Student: The target is the bacterial ribonuclease VapC, with this sequence: MSFVLDTDHCVAVLRGRLDVNRFVEPGAMLYITAITVSELIYGAHKSDRPEVHMAAIDELLAAVVVLPFDTSAARQTGQLKDGLRRAGLLPGEADLQIAGIVLSYGHTLVTHNRRHFERVPGLELVDWL

The starting antibody Fv is: VH: EVQLVESGGGLVQPGGSLRLSCAASGFTISDSIMSWVRQAPGKGLEWVSVINLDGDTNYADSVKGRFTISRHNSKNTLYLQMNSLRAEDTAVYYCARRRLAGAVWGQGTTVTVSS VL: DIVMTQSPSFLSASVGDRVTITCRASQGVHNMYLAWYQQKPGKAPKLLIYAASNLHSGVPSRFSGSGSGTEFTLTISSLQPEDFATYYCQQGNLGSPWTFGQGTKLEIK

Computed backbone of the complex, before any changes:
């Protein structure tokens, strides 16, 4: 079972509030999306100490695998968008793209924002916070 | 450039007290998880204490109740208050900044507990 | 508490040799929490490897780290005279207690 961390979990890891050993097998690969990277970088640049936060993000990126928003993810995102729009459940574009990436790999999304993702068909969710 | 400079070491009798300081430059200590690590003569590295971003602290069992880690954010300085010192506390004490990339260490300050 | 055990505790080798030091954890450790340090006599420890396999800035490429789970390895591919030192593995979540291996003293023949 492979896990994709979203932004809230990445922040928890960086602040020492989340111990991934409690939730994954020792040899497990951890993933994040390119969308989450964008969000982390934005947060760093918004802060009053961008260089400190950028260094922390770089350390995290050395320890995880970044999943791209590629054509497969884009196809998943487009299909998902139409279905959720028809159901009146359309979330924000970033959440759709994250879901599309995770679905294209068949992984489990780790998020504290269950309400935004629980309506996505076929998306497996866990919350480690 | 990140630097950590420890001070306050010295010779002290058993039962005495000592306060170590670690002056940080090149980064803000309140943005980092900080630790004290010690090394007795001819021995390996032993973690002593940690202070988290939110100020929560933890200690090795061997020092719990006797040592207190703290920081002064406006002085950018980490402290270790050592009370009820014992001969086995004799060591070089290092200040360490811990991140996912491991730790950056100061050069250490020597504490000798002897009659 | 996670106990880290290094092997060997002591190693003598010649310049040019390939050297392997192993660190075993009493329970599983995620790679992001595993580091290796070099300590020369009279000096503070120096970070070599972080997240089990990533070279710290300025560390020579003859050093490498590998492993996962409960077994981690530091390798020096061609030993140099300046590599005489004691090596430590370390584990720990950023906010949790840190534990170190007992050290491996490397002497050069």

Tutor: Every structure and every effect on binding here is a computed prediction, not a measurement.

Student: Numbering sequentially along each chain, what does heavy-chain p.Asp31Gln in CDR-H1 do?

Tutor: Predicted affinity is essentially unchanged. Heavy-chain Asp31 has no consistent contact with the target, and the longer, neutral glutamine only grazes target Asp48 and Arg49. We keep aspartate.

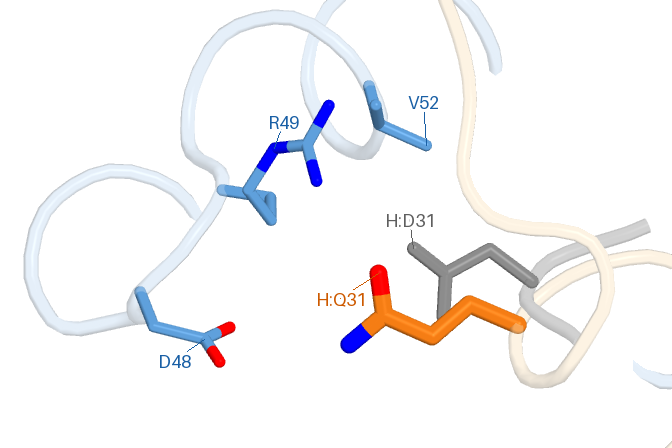
Heavy-chain p.Asp31Gln near target Asp48, Arg49 and Val52, with the old side chain gray, the new one orange and target residues blue. Here and below, any dashes link polar atoms that lie close in one sampled model; the text counts only contacts that most of the models share.

Student: What about heavy-chain p.Arg99Phe in CDR-H3?

Tutor: That is expected to reduce affinity. Heavy-chain Arg99 lies against Glu59, on a target helix, and forms a salt bridge with it. Phenylalanine cannot pair with a carboxylate, which may explain the loss, but the mutant's pose is too uncertain to describe its contacts. Arginine stays.

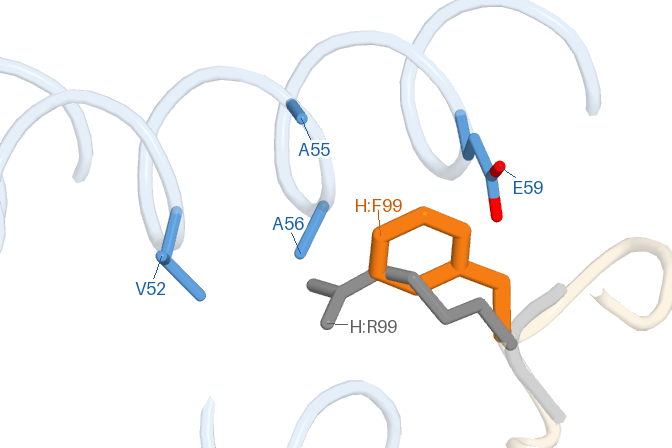
Heavy-chain p.Arg99Phe with target Val52, Ala55, Ala56 and Glu59.

Student: And heavy-chain p.Asp54Tyr in CDR-H2?

Tutor: It ranks about level, so we keep aspartate. Tyrosine gives up the salt bridge to target Arg17, but rests against both that residue and target Arg15, hydrogen bonding to the latter. Heavy-chain Asp56 picks up a salt bridge to Arg17, and heavy-chain Ile33 and Leu100 gain packing, so the changes may balance out.

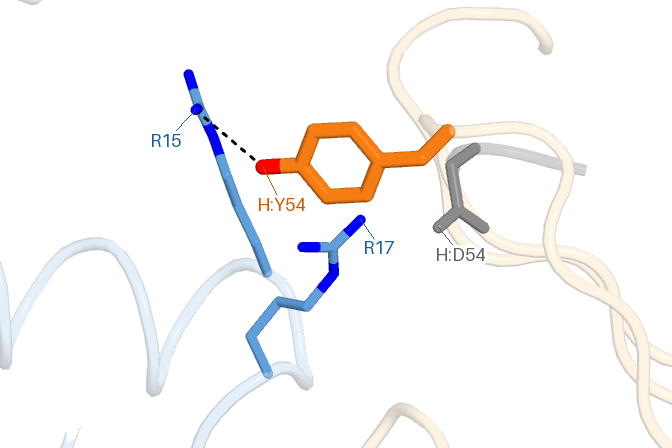
Heavy-chain p.Asp54Tyr with target Arg15 and Arg17.

Student: How does heavy-chain p.Asn52Asp fare in the same loop?

Tutor: Predicted affinity increases, making this the best design so far. Neither residue at 52 contacts the target consistently, but nearby heavy-chain Asp54 gains a salt bridge to target Arg15. The effect looks indirect: the added negative charge may suit these target arginines or help position the loop.

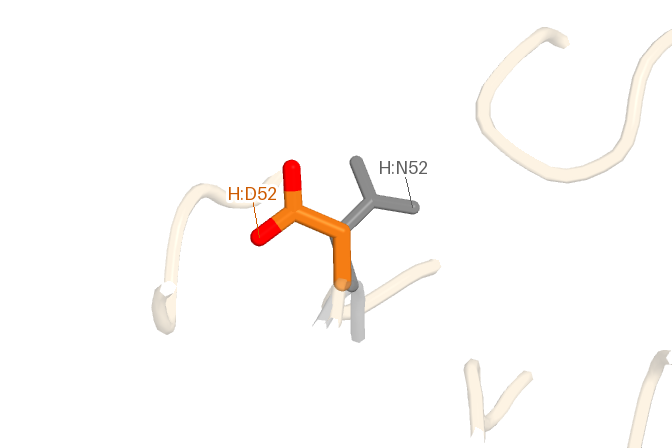
Heavy-chain p.Asn52Asp, with no target residue close enough to be drawn.

Student: With Asp52 carried forward, what does light-chain p.Met32Ile in CDR-L1 do?

Tutor: The modelled interaction holds steady. Both hydrophobic side chains rest on target Ala63, so they seem to do the same job. Light-chain His30 adds a contact with target Pro26 without evident benefit, and methionine stays.

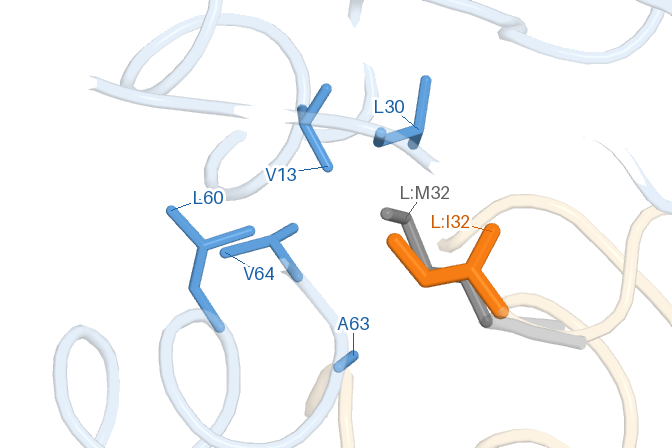
Light-chain p.Met32Ile with target Val13, Leu30, Leu60, Ala63 and Val64.

Student: What happens with heavy-chain p.Leu53Phe in CDR-H2?

Tutor: There is no clear predicted change, and we keep leucine. Either side chain lies against target Arg15, whose hydrocarbon stretch can accept a nonpolar partner. Heavy-chain Asp54 loses its salt bridge to that arginine, so this bridge alone does not seem to decide the ranking.

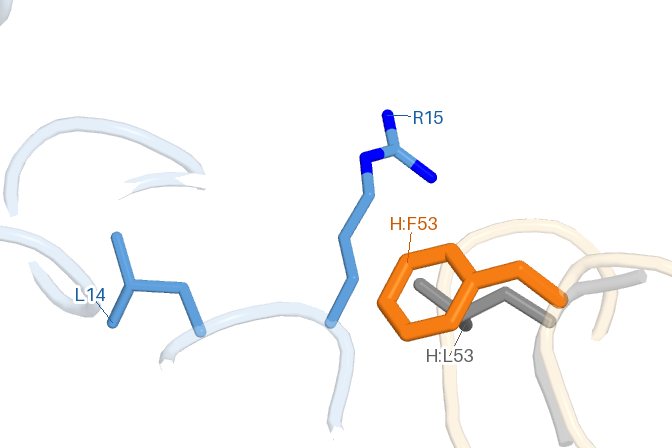
Heavy-chain p.Leu53Phe with target Leu14 and Arg15.

Student: And light-chain p.Asn93Ser in CDR-L3?

Tutor: This is a predicted gain, and the mutant becomes the best design so far. Asparagine and serine both sit against Asp19 in a target loop. A smaller polar side chain may fit more easily there, but the contacts do not explain the improvement.

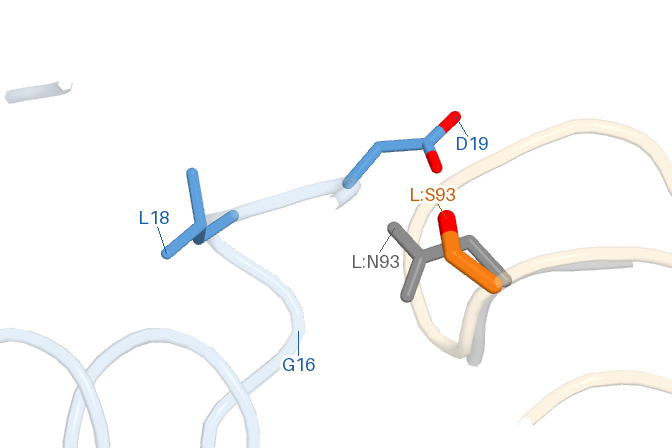
Light-chain p.Asn93Ser with target Gly16, Leu18 and Asp19.

Student: On the design with Asp52 and Ser93, what does its neighbor, light-chain p.Leu94Glu, do?

Tutor: Predicted affinity decreases sharply. Light-chain Leu94 nestles against target Leu14, whereas glutamate meets target Gly16 instead. Trading a hydrophobic contact for a charge with no salt-bridge partner is probably costly. Heavy-chain Asp54 also loses its bridge to target Arg15, and new light-chain contacts with target Ala62 and Ala63 do not compensate. Leucine stays.

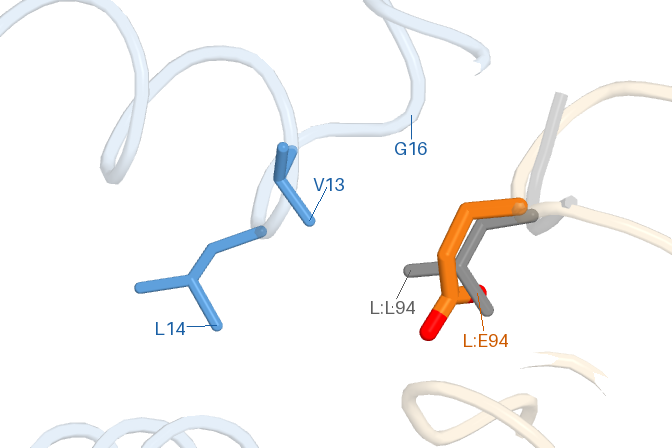
Light-chain p.Leu94Glu with target Val13, Leu14 and Gly16.

Student: What about light-chain p.Leu94Val?

Tutor: It ranks lower, so we again keep leucine. The shorter valine touches target Gly16 and Asp19 rather than Leu14. Some packing appears elsewhere, but light-chain Ser93 leaves target Asp19 and the heavy-chain Asp54 bridge to target Arg15 goes. Being hydrophobic is apparently not enough without the right reach.

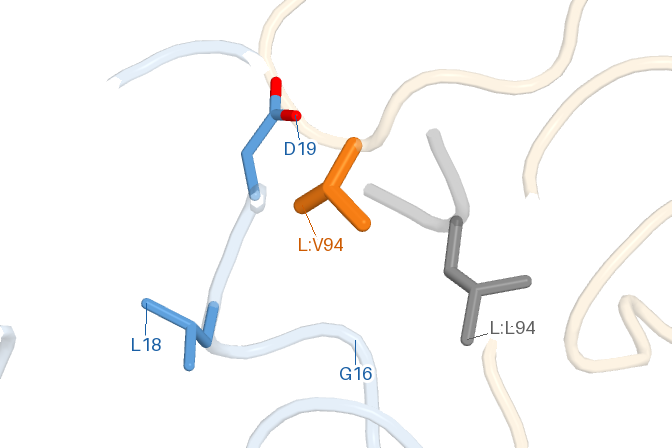
Light-chain p.Leu94Val with target Gly16, Leu18 and Asp19, the old binder laid onto the new pose.

Student: How does the framework edit light-chain p.Tyr50Ile fare?

Tutor: The modelled interaction gets much weaker, and tyrosine stays. Its ring lies against target Ala62, while isoleucine contacts target Glu59 instead. Despite some new packing, light-chain Ser93 and Leu94 lose their target contacts, and heavy-chain Asp54 its bridge to target Arg15. Such scattered changes suggest the ring helps set how the whole antibody sits.

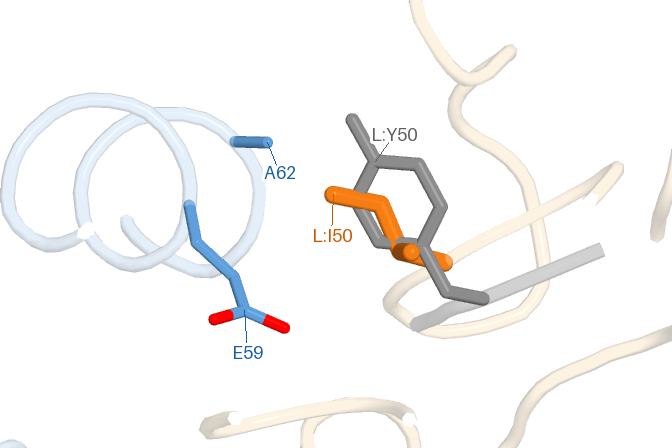
Light-chain p.Tyr50Ile with target Glu59 and Ala62.

Student: And light-chain p.Leu94Tyr?

Tutor: It is expected to reduce affinity, so leucine remains. Like glutamate and valine, tyrosine contacts target Gly16 and misses Leu14. Light-chain Ser93 gains a hydrogen bond to target Asn21, but heavy-chain Arg99 loses its packing against target Glu59, and heavy-chain Leu100 its backbone hydrogen bond to it. The Asp54 bridge to target Arg15 goes too. The bulky ring may shift the fit.

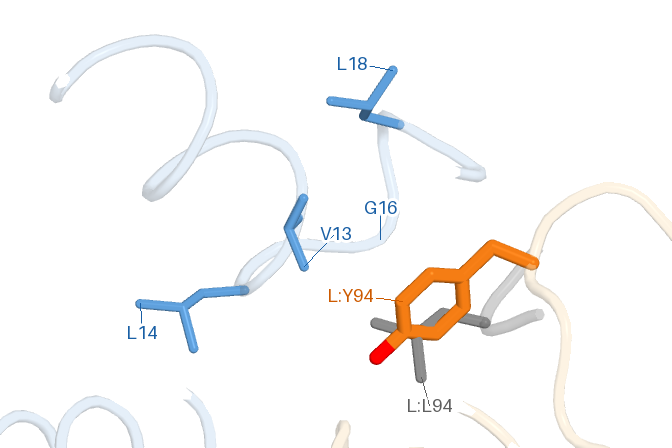
Light-chain p.Leu94Tyr with target Val13, Leu14, Gly16 and Leu18, the old binder laid onto the new pose.

Student: What does light-chain p.Met32Phe do?

Tutor: It brings a large predicted loss, and we keep methionine. Where methionine touches target Ala63, phenylalanine also reaches target Val13, Val20, Leu30, Leu60 and Val64. That looks like an ideal hydrophobic patch, yet heavy-chain Leu100 loses its backbone hydrogen bond to target Glu59. Since isoleucine is tolerated, the rigid ring may crowd the site. More contacts need not mean a better fit.

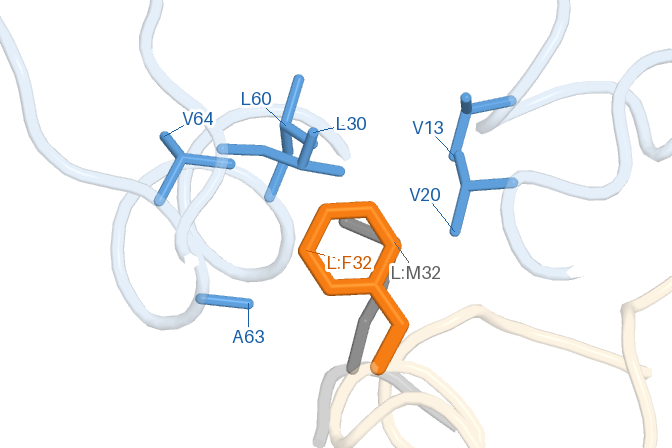
Light-chain p.Met32Phe with target Val13, Val20, Leu30, Leu60, Ala63 and Val64.

Student: What about light-chain p.His30Leu, also in CDR-L1?

Tutor: That is expected to enhance affinity, and it becomes the best design so far. Histidine lies against target Val20 and Leu30 and hydrogen bonds to the target Ala28 backbone. Leucine instead covers target Val20, Asn21 and Val24, keeping the backbone hydrogen bond to Asn21, and plausibly suits those valines better.

Elsewhere, light-chain Gly28 gains a backbone hydrogen bond to target Asn21, and heavy-chain Asp31 meets target Val52. Hydrogen bonds are lost from heavy-chain Thr28 to target Arg49 and from light-chain Tyr33 to the target Leu18 backbone.

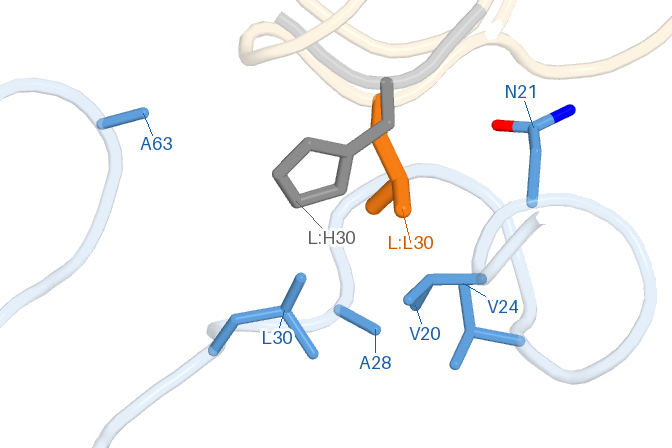
Light-chain p.His30Leu with target Val20, Asn21, Val24, Ala28, Leu30 and Ala63.

Student: With Leu30 carried forward too, how does heavy-chain p.Thr28Asp in CDR-H1 fare?

Tutor: It ranks about the same, and threonine stays. Threonine only brushes Arg49 in a target loop, while aspartate forms a salt bridge with it. If that pair is exposed, it may barely repay the cost of displacing water from its charges.

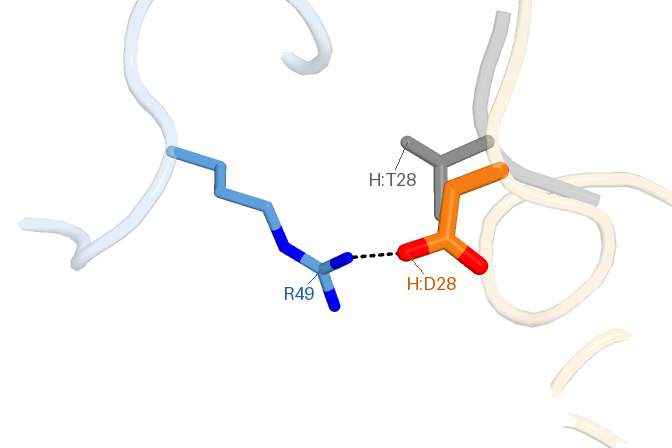
Heavy-chain p.Thr28Asp with target Arg49.

Student: And heavy-chain p.Leu53Pro?

Tutor: The modelled interaction gets weaker, so we keep leucine. Proline still touches target Arg15, but heavy-chain Asp31 leaves target Val52, and heavy-chain Leu100 loses its backbone hydrogen bond to target Glu59. As phenylalanine is tolerated in the earlier design, proline's short reach or constrained backbone may be responsible.

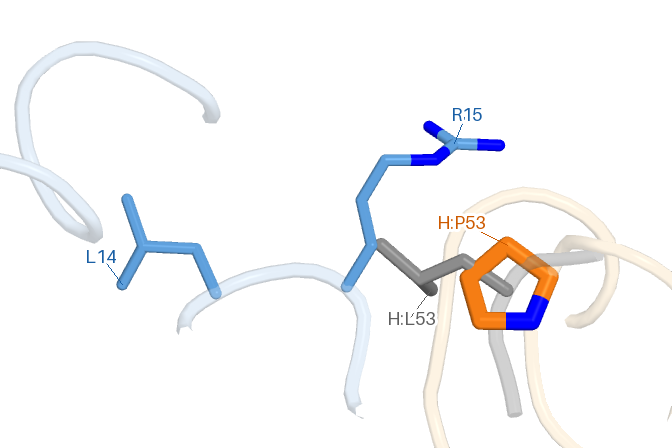
Heavy-chain p.Leu53Pro with target Leu14 and Arg15.

Student: What does light-chain p.Leu94Tyr do now that light-chain Leu30 is present?

Tutor: Predicted affinity decreases steeply, and leucine stays. Tyrosine again swaps target Leu14 for Gly16. Heavy-chain Leu100 gains a contact with target Val13, while heavy-chain Asp31 loses target Val52. Every replacement tried at 94 gives up Leu14, which suggests that contact matters.

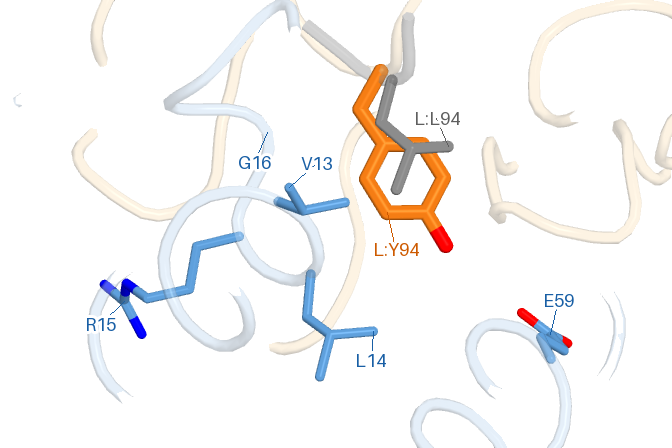
Light-chain p.Leu94Tyr with target Val13, Leu14, Arg15, Gly16 and Glu59.

Student: Which design is best overall?

Tutor: The one combining heavy-chain p.Asn52Asp with light-chain p.Asn93Ser and p.His30Leu. It ranks far higher than the start, though its predicted interface is only moderately confident. Its sequence is: VH: EVQLVESGGGLVQPGGSLRLSCAASGFTISDSIMSWVRQAPGKGLEWVSVIDLDGDTNYADSVKGRFTISRHNSKNTLYLQMNSLRAEDTAVYYCARRRLAGAVWGQGTTVTVSS VL: DIVMTQSPSFLSASVGDRVTITCRASQGVLNMYLAWYQQKPGKAPKLLIYAASNLHSGVPSRFSGSGSGTEFTLTISSLQPEDFATYYCQQGSLGSPWTFGQGTKLEIK

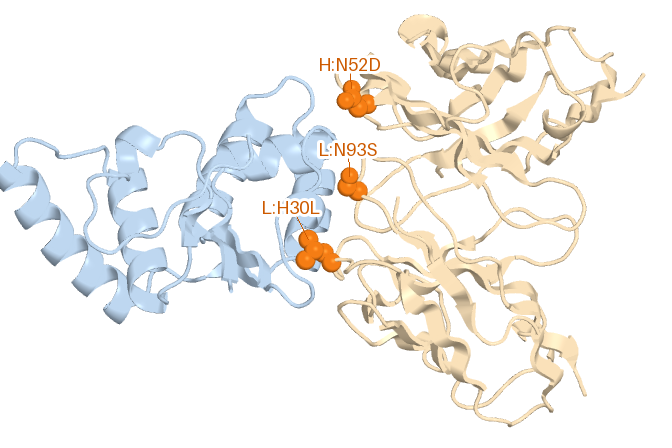
The whole final complex, with the target pale blue, the binder pale orange and side chains that differ from the start as orange spheres.

Student: So what does this target want from a binder?

Tutor: The predictions favor matched charges alongside well-sized hydrophobic side chains. On the heavy chain, Arg99 pairs with target Glu59, supported by the backbone and packing of Leu100. An acidic CDR-H2 faces target Arg15 and Arg17, with Asp54 and Asp56 making salt bridges and Asp52 apparently helping indirectly. Position 53 accepts leucine or phenylalanine.

On the light chain, they favor leucine at 30 against target Val20 and Val24, leucine at 94 against target Leu14, a small serine at 93, and methionine or isoleucine at 32. Tyr33, which hydrogen bonds to the target Val20 backbone, is untested. Framework Tyr50 is worth keeping, although its contact with target Ala62 does not persist in the final model.

They disfavor phenylalanine at heavy-chain 99 or light-chain 32, proline at heavy-chain 53, isoleucine at light-chain 50, and charged, shorter or bulkier replacements at light-chain 94. An extra salt bridge or broader packing does not by itself guarantee a predicted gain.